# Side-chain swaps in an antibody against a Streptomyces response regulator

The target is a response regulator transcription factor from Streptomyces, possibly just one domain of it.

Target sequence: VDEDAARVRLLTARERDVLVLVAEGMSNADIGARIHLGAGTVKDHVSAIFTKLRVTSRVQAALLAQRAGLLDARPQPKAGR

Starting antibody Fv, numbered sequentially along each chain: VH: EVQLQQSGPVLVKPGASVKISCKASGYTFTGYNMHWVRQSNGKSLEWIGRIDPEDGSASYKHNFKDKASLTVDKSSSTAYMELHSLTSEDSAVYYCARNFPGYWGQGTTLTVSS VL: QAVVTQESALTTSPGETVTLTCRSSTGAVTDSHYVNWVQEKPDHLFTGLIAGTNFRLPGVPARFSGSLIGDKAALTITGAQTEDEAIYFCALSISGVRVFGGGTKLTVL

Backbone model:
Amino acid sequence: VDEDAARVRLLTARERDVLVLVAEGMSNADIGARIHLGAGTVKDHVSAIFTKLRVTSRVQAALLAQRAGLLDARPQPKAGR
Amino acid sequence: EVQLQQSGPVLVKPGASVKISCKASGYTFTGYNMHWVRQSNGKSLEWIGRIDPEDGSASYKHNFKDKASLTVDKSSSTAYMELHSLTSEDSAVYYCARNFPGYWGQGTTLTVSS
Amino acid sequence: QAVVTQESALTTSPGETVTLTCRSSTGAVTDSHYVNWVQEKPDHLFTGLIAGTNFRLPGVPARFSGSLIGDKAALTITGAQTEDEAIYFCALSISGVRVFGGGTKLTVL
């Protein structure tokens, strides 16, 4: 968890926004429509994110984002609740 | 390890078409765009375009839209660039690159000579 | 159309810090431009250095760093070495296409 958070901190704010959308299951085309970029440009950003996170799939990226607490829509695991 | 192995050098006459291959290994081929770049006269780099191997969709720099056609063969993990209506100005070294700028092929020298 | 501009040549000395810049004709360079830096050494040896503004690729020496400075992207070599003599290209994603700068020839004397 601390390692996951450290990897997420390597991302820019824009990259973290894209990672959240990936983790929500949006396609590259839908992400592009949301943030006003072409799907090919989005895939390049997603690939850079994967490199920074040391993951190789969207599933792995989503799981890392969830473990790092980036998906604030979910309750935090029982710590301090 | 990631490797991008390009086809060998090509010598052709003006007006010809050629197809350059880039065989990828060491990673999930469909997970990353493949980019194509050329370098003329040992000078500046020009980005030609990219292709998403998952669905075959491609984007091109404007001046290459009628010059280059990008395709992939998922079963062989190979990307292709076909160059059309060649002139001597197309003589260059052509590169494929994955996860730009991280991994480059060794280059394919194209010589167009009248 | 978009033009990406780099210094054509810079000279430095071993141990000095040198900064190469990358400017876009379309305005300020931001993280959304996905700035990449590539090194070309003799015999067409291309090595990716920096992806996405500041991420140093695996195997790249720590003396290389990327950043945004004002409206430009920058590649900084802290403590240049003679082996850093090379041509350095930046590339930006602008309107869905990649645009290379003209390259900076770095001489280390």

Every structure and binding effect described here is a computational prediction, with nothing measured.

## 1. What does heavy F100E do?

Heavy Phe100, in CDR-H3, has no stable contact with the target. With glutamate, predicted binding is improved, and this design becomes the running best. Glu100 sits near the target's Asp44, where like charges should repel, so the contacts do not explain the gain.

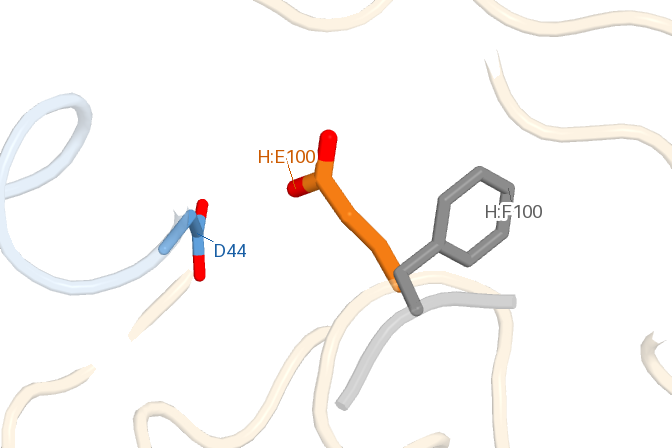
Heavy F100E near Asp44, with the old side chain gray, the new one orange and target residues blue. Throughout, dashed lines are the polar contacts of just the one model drawn; a bond that most other predictions lack is treated as absent in the text.

## 2. How does heavy N33Q fare?

Heavy Asn33, in CDR-H1, rests against the target's Lys43 and hydrogen-bonds to Asp44 and the Gly40 backbone. Predicted binding is far weaker with glutamine, so Asn33 stays. No reliable pose emerges. The amide is preserved, which suggests that one extra carbon spoils the geometry.

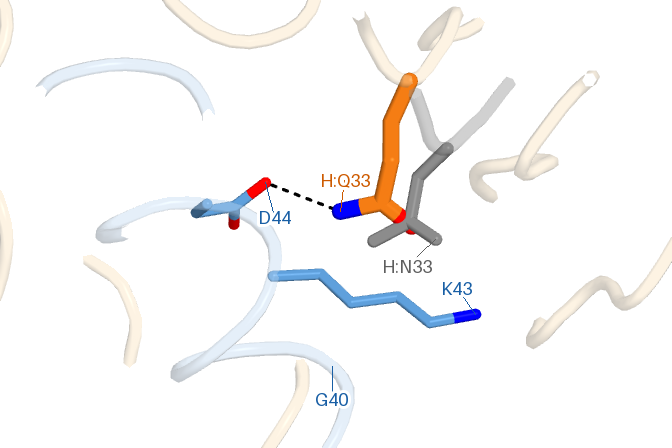
Heavy N33Q with target Gly40, Lys43 and Asp44.

## 3. What about heavy N33R?

Arginine now replaces the same asparagine, with its bonds to the target's Gly40 and Asp44. Predicted binding is greatly reduced, and the swap is dropped. The pose is again uncertain. Arginine could in principle pair with Asp44, but it is probably too long here and may repel Lys43.

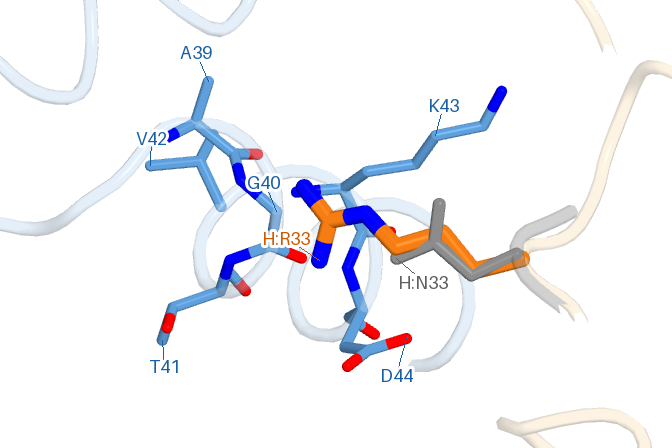
Heavy N33R laid onto the earlier design's pose, with target Ala39 through Asp44.

## 4. What follows from light F55L?

Light Phe55, in CDR-L2, lies against the target's Thr51 and Lys52. Predicted binding is essentially unchanged, and the running best stands. Leucine touches both residues too, so a smaller hydrophobic group seems sufficient in this design.

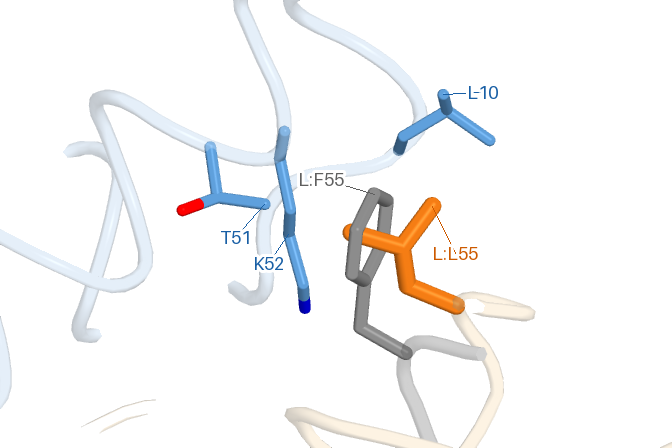
Light F55L with target Leu10, Thr51 and Lys52.

## 5. What does heavy Y32L + N99L bring?

Heavy Tyr32 leans on the target's Ser47, while heavy Asn99 only grazes Asp44, Ser47 and Ala48. The predicted effect is neutral, and neither swap is kept. Leu32 just brushes Lys43 and Ser47, and Leu99 makes no lasting contact. Heavy Glu100 now meets Ser47, perhaps offsetting the loss.

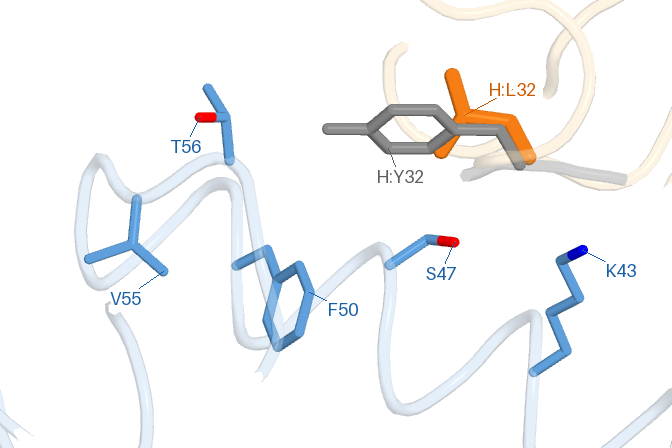
Heavy Y32L with target residues including Lys43, Ser47 and Phe50.

## 6. And heavy G31E + N99G?

Heavy Gly31 skims the target's Lys43 and Ser47, and heavy Asn99 has only its faint contacts around Asp44. Predicted binding is stronger, and both swaps join the running best. Glu31 hydrogen-bonds to Ser47 through backbone, while Gly99 hardly reaches Asp44. The new bond or the room freed at 99 may help, but neither swap is tested alone.

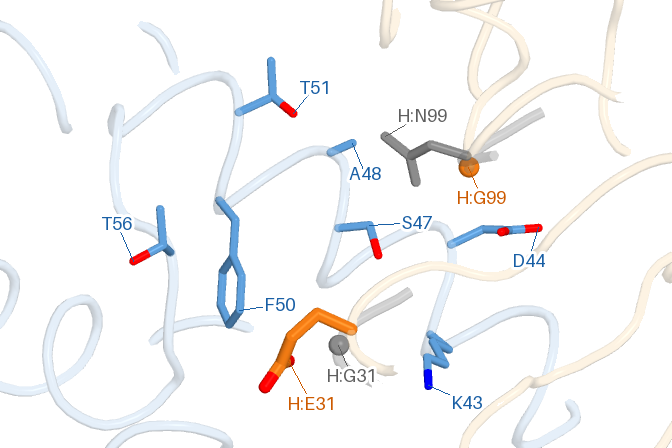
Heavy G31E + N99G with target residues including Lys43, Asp44 and Ser47.

## 7. What happens with heavy P101D?

Heavy Pro101, in CDR-H3, has no regular partner on the target. The variant is expected to be a stronger binder and is carried forward. Asp101 hydrogen-bonds to the target's Thr51, a bond that proline's side chain cannot make and a plausible source of the gain. Heavy His35 also settles against Asp44, while light Phe55 leaves Thr51.

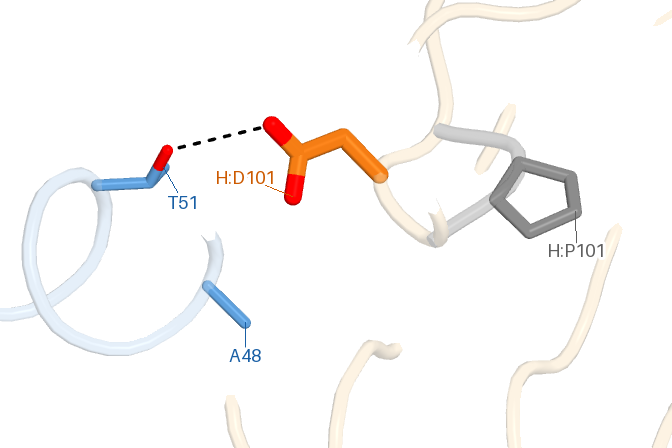
Heavy P101D, the old binder laid onto the new pose, with target Ala48 and Thr51.

## 8. How does heavy R50Y turn out?

Heavy Arg50, in CDR-H2, hydrogen-bonds to the target's Thr41 and forms a salt bridge with Asp44. The predicted effect is negative, so arginine remains. Tyrosine merely rests against Gly40, and heavy His35 loses its packing against Asp44. A new salt bridge from heavy Glu54 to Lys43 apparently cannot make up for leaving Asp44 without this positive partner.

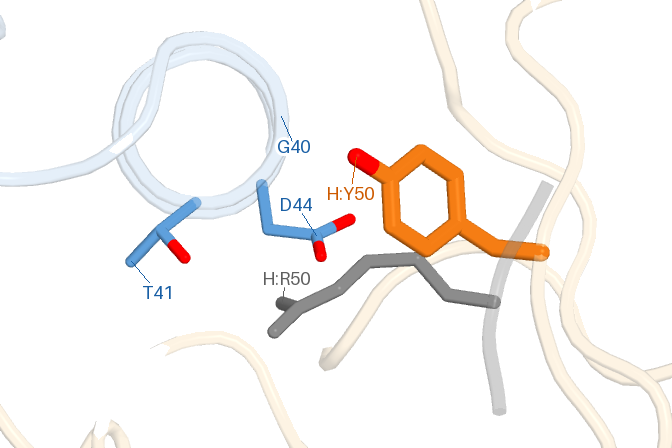
Heavy R50Y with target Gly40, Thr41 and Asp44.

## 9. What comes of light Y34H + L57M?

Light Tyr34, in CDR-L1, sits against the target's Glu15 and His45, while light Leu57 makes no consistent contact. Predicted binding is improved, giving a new running best. His34 stays against His45 and hydrogen-bonds to Glu15, Met57 grazes Thr51, and heavy Glu31 reaches Phe50. Histidine's donor ring plausibly suits the carboxylate, though the two swaps cannot be credited separately.

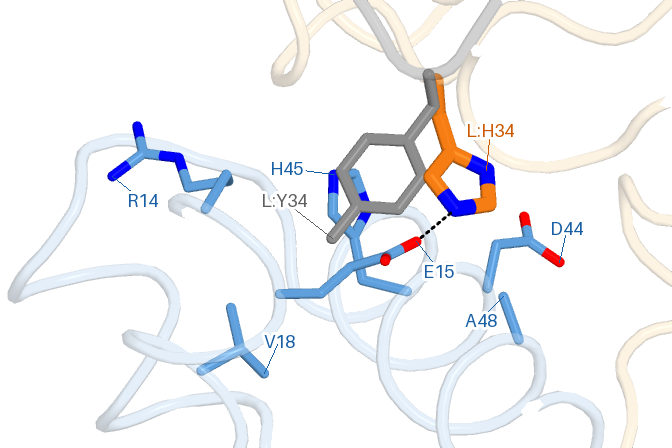
Light Y34H with target residues including Glu15, His45 and Ala48.

## 10. What does heavy Y32R + E100D change?

Heavy Tyr32 now touches the target's Ser47 and hydrogen-bonds to Thr51, and heavy Glu100 lies against Asp44. Predicted binding is weaker, and the pair is discarded. Arg32 preserves both of tyrosine's contacts, but the shorter Asp100 loses touch with the target, and heavy Arg98 loses a hydrogen bond to Thr51. These losses may matter, though either swap could be responsible.

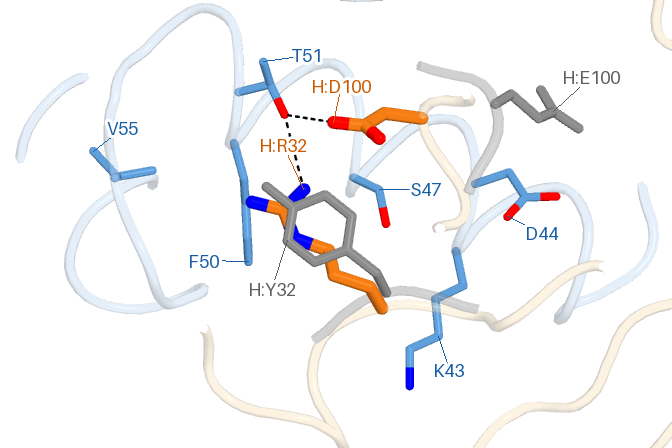
Heavy Y32R + E100D with target residues including Asp44, Ser47 and Thr51.

## 11. Where does heavy Y32S + light T53Q lead?

Heavy Tyr32 spans the target's Ser47 and Thr51, and light Thr53 scarcely meets Thr12. Predicted binding stays about level, so the running best is retained. Ser32 gives up Thr51 but hydrogen-bonds to Ser47, while Gln53 rests against Thr12. The light chain also adds contacts with Arg14, Glu15 and Thr51, so gains and losses may cancel.

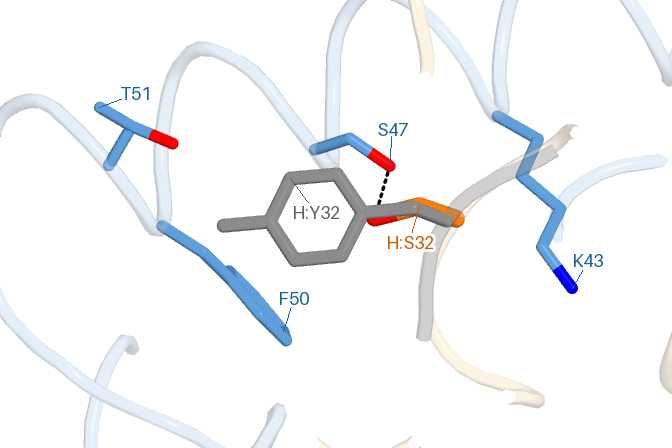
Heavy Y32S with target Lys43, Ser47, Phe50 and Thr51.

## 12. What is the effect of heavy D52E?

Heavy Asp52, in CDR-H2, nestles against the target's Lys43 and forms a salt bridge with it. This variant is expected to be a much weaker binder and is set aside. Glu52 only brushes Ala39, Gly40 and Lys43, even though heavy Glu31 takes up a salt bridge to that lysine. Since the charge is conserved, side-chain length is the likely problem.

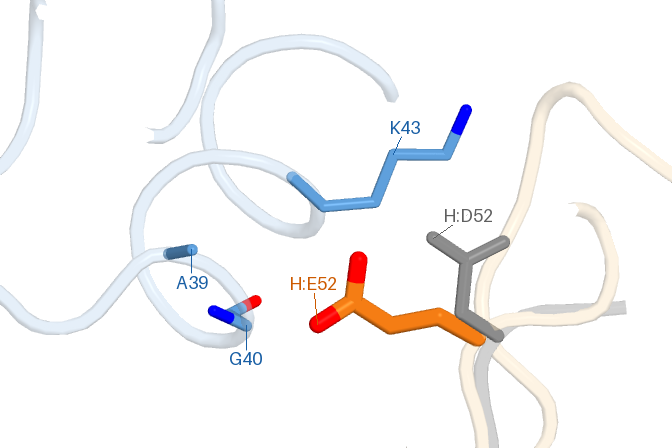
Heavy D52E with target Ala39, Gly40 and Lys43.

## 13. How does heavy N33D compare?

Heavy Asn33 still bonds to the target's Gly40 backbone and Asp44, and lies against Lys43 and Asp44. Predicted binding drops sharply, and asparagine is kept. The complex cannot be placed with confidence. Aspartate matches the size but trades a hydrogen-bond donor for a negative charge beside Asp44. Together with glutamine and arginine, this suggests that the site needs both short reach and a donor.

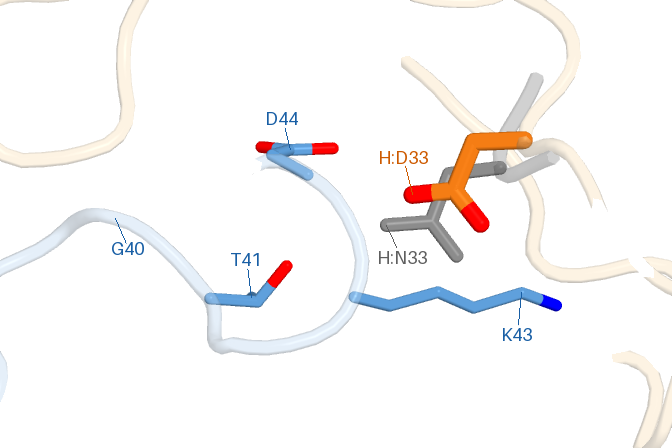
Heavy N33D with target Gly40, Thr41, Lys43 and Asp44.

## 14. What does heavy E31F yield?

Heavy Glu31 has a backbone hydrogen bond to the target's Ser47 and touches Phe50. Predicted binding is about the same, so glutamate stays. Phe31 keeps both contacts and adds Thr56. A backbone bond can survive a change of side chain, which may explain why such different residues serve equally.

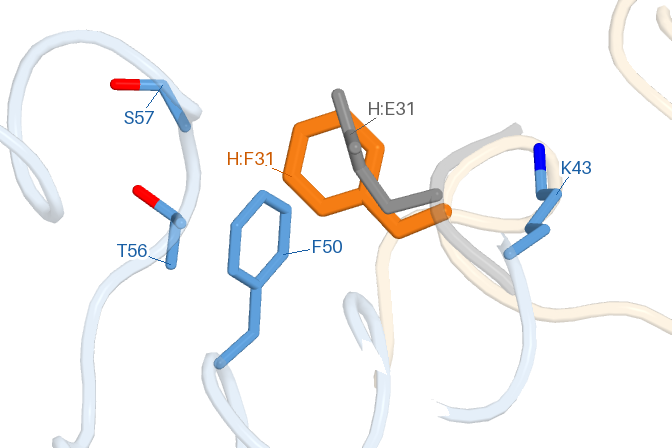
Heavy E31F with target Lys43, Phe50, Thr56 and Ser57.

## 15. What about light V97Q?

Light Val97, in CDR-L3, does not steadily engage the target. Predicted binding is essentially unchanged, and the swap is not adopted. Glutamine finds no partner either, consistent with a position outside the interface.

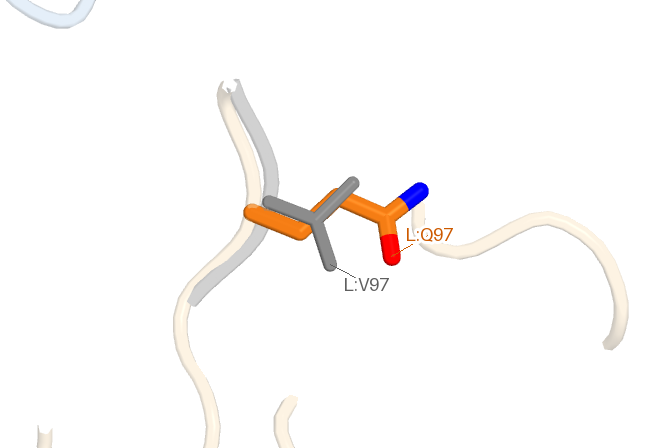
Light V97Q, with no target residue close enough to draw.

## 16. And light V35A?

Light Val35, in CDR-L1, also lacks a stable target contact. The predicted effect is positive, and alanine enters the running best. Ala35 stays clear of the target, but light Asp31 now lies against the target's Arg14 and hydrogen-bonds to its backbone. The smaller side chain may act indirectly by letting the loop settle.

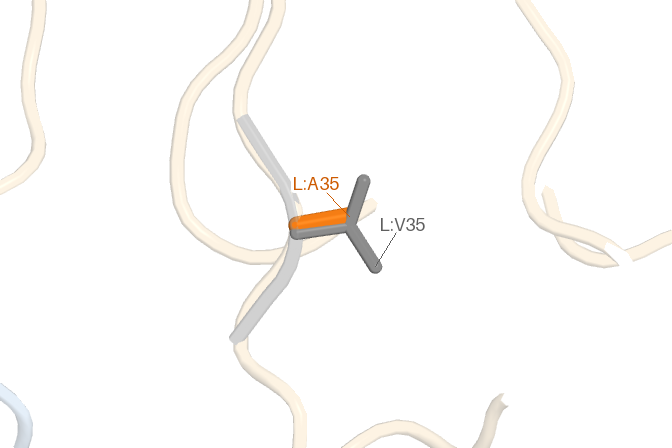
Light V35A, with no target residue near enough to show.

## 17. What does light F55L do in this design?

Light Phe55 now rests against the target's Leu10 and Lys52. Predicted binding is reduced, so phenylalanine remains. Leucine touches Thr51 and Lys52 but misses Leu10, while heavy Glu31 loses Phe50 and heavy Arg98 loses its bond to Thr51. The same swap is neutral in step 4, so the ring may matter only once it reaches Leu10.

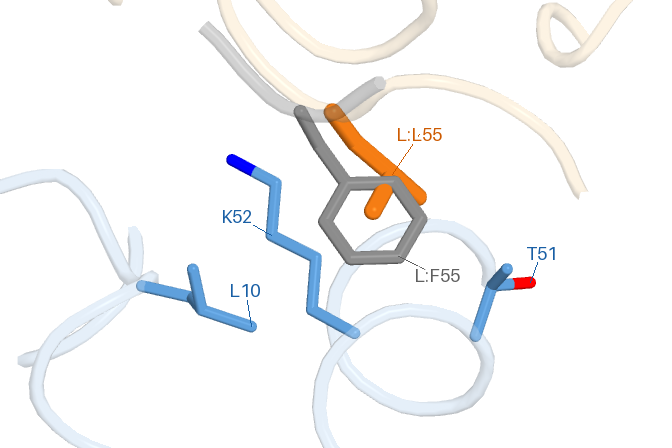
Light F55L with target Leu10, Thr51 and Lys52.

## 18. How does light G52R play out?

Light Gly52, in CDR-L2, makes a backbone hydrogen bond with the target's Lys52. Predicted binding is far weaker, and the swap is rejected. Arginine forms a salt bridge with Glu15, bonds to His45 and the Asp44 backbone, and touches Ala48. However, the Lys52 bond disappears, as do bonds from heavy Arg98 to Thr51 and from light Asp31 to the Ala13 and Arg14 backbone. Its bulk probably displaces the surrounding interface.

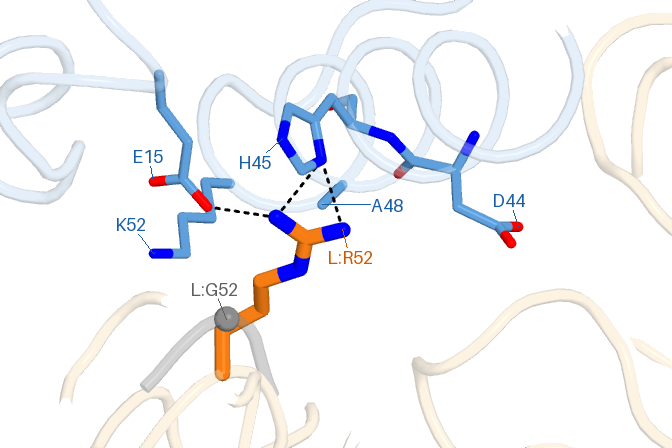
Light G52R with target Glu15, Asp44, His45, Ala48 and Lys52.

## What does this target want from a binder?

The best design overall comes from step 16 and carries heavy G31E + N99G + F100E + P101D and light Y34H + V35A + L57M. Its modelled interface is confident, and its predicted binding is far stronger than the starting antibody's.

Final sequence: VH: EVQLQQSGPVLVKPGASVKISCKASGYTFTEYNMHWVRQSNGKSLEWIGRIDPEDGSASYKHNFKDKASLTVDKSSSTAYMELHSLTSEDSAVYYCARGEDGYWGQGTTLTVSS VL: QAVVTQESALTTSPGETVTLTCRSSTGAVTDSHHANWVQEKPDHLFTGLIAGTNFRMPGVPARFSGSLIGDKAALTITGAQTEDEAIYFCALSISGVRVFGGGTKLTVL

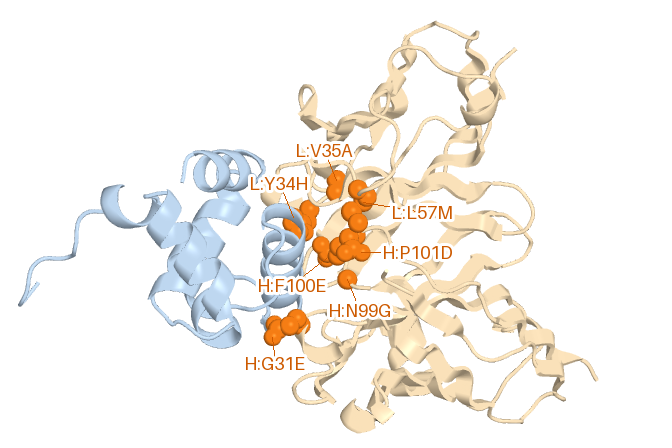
The final complex, with the target pale blue, the binder pale orange and side chains that differ from the start as orange spheres.

The predictions favor precisely sized polar partners for the target helix running from Gly40 to Lys52. Heavy Asn33 supplies a short amide for Gly40 and Asp44, heavy Arg50 a positive charge for Asp44, and heavy Asp52 a short acid for Lys43. Heavy His35 also bonds to Asp44, and heavy Tyr32 and Arg98 to Thr51. Heavy positions 31 and 32 appear more tolerant. Glu100 and Asp101 are both favored in the heavy chain, although the first is unexplained and the second's bond to Thr51 is not evident in the final model.

On the light chain, the predictions favor glycine at 52, a phenylalanine ring at 55 against the target's Leu10 and Lys52, and a small residue at 35. Light Asp31 and Ser32 hold the region around Arg14, while light His34, gained alongside Met57, bonds to Glu15.

They disfavor lengthening heavy Asn33 or Asp52, placing an acid at heavy 33, giving up the charge of heavy Arg50, and crowding light position 52, even with a side chain that makes new bonds of its own.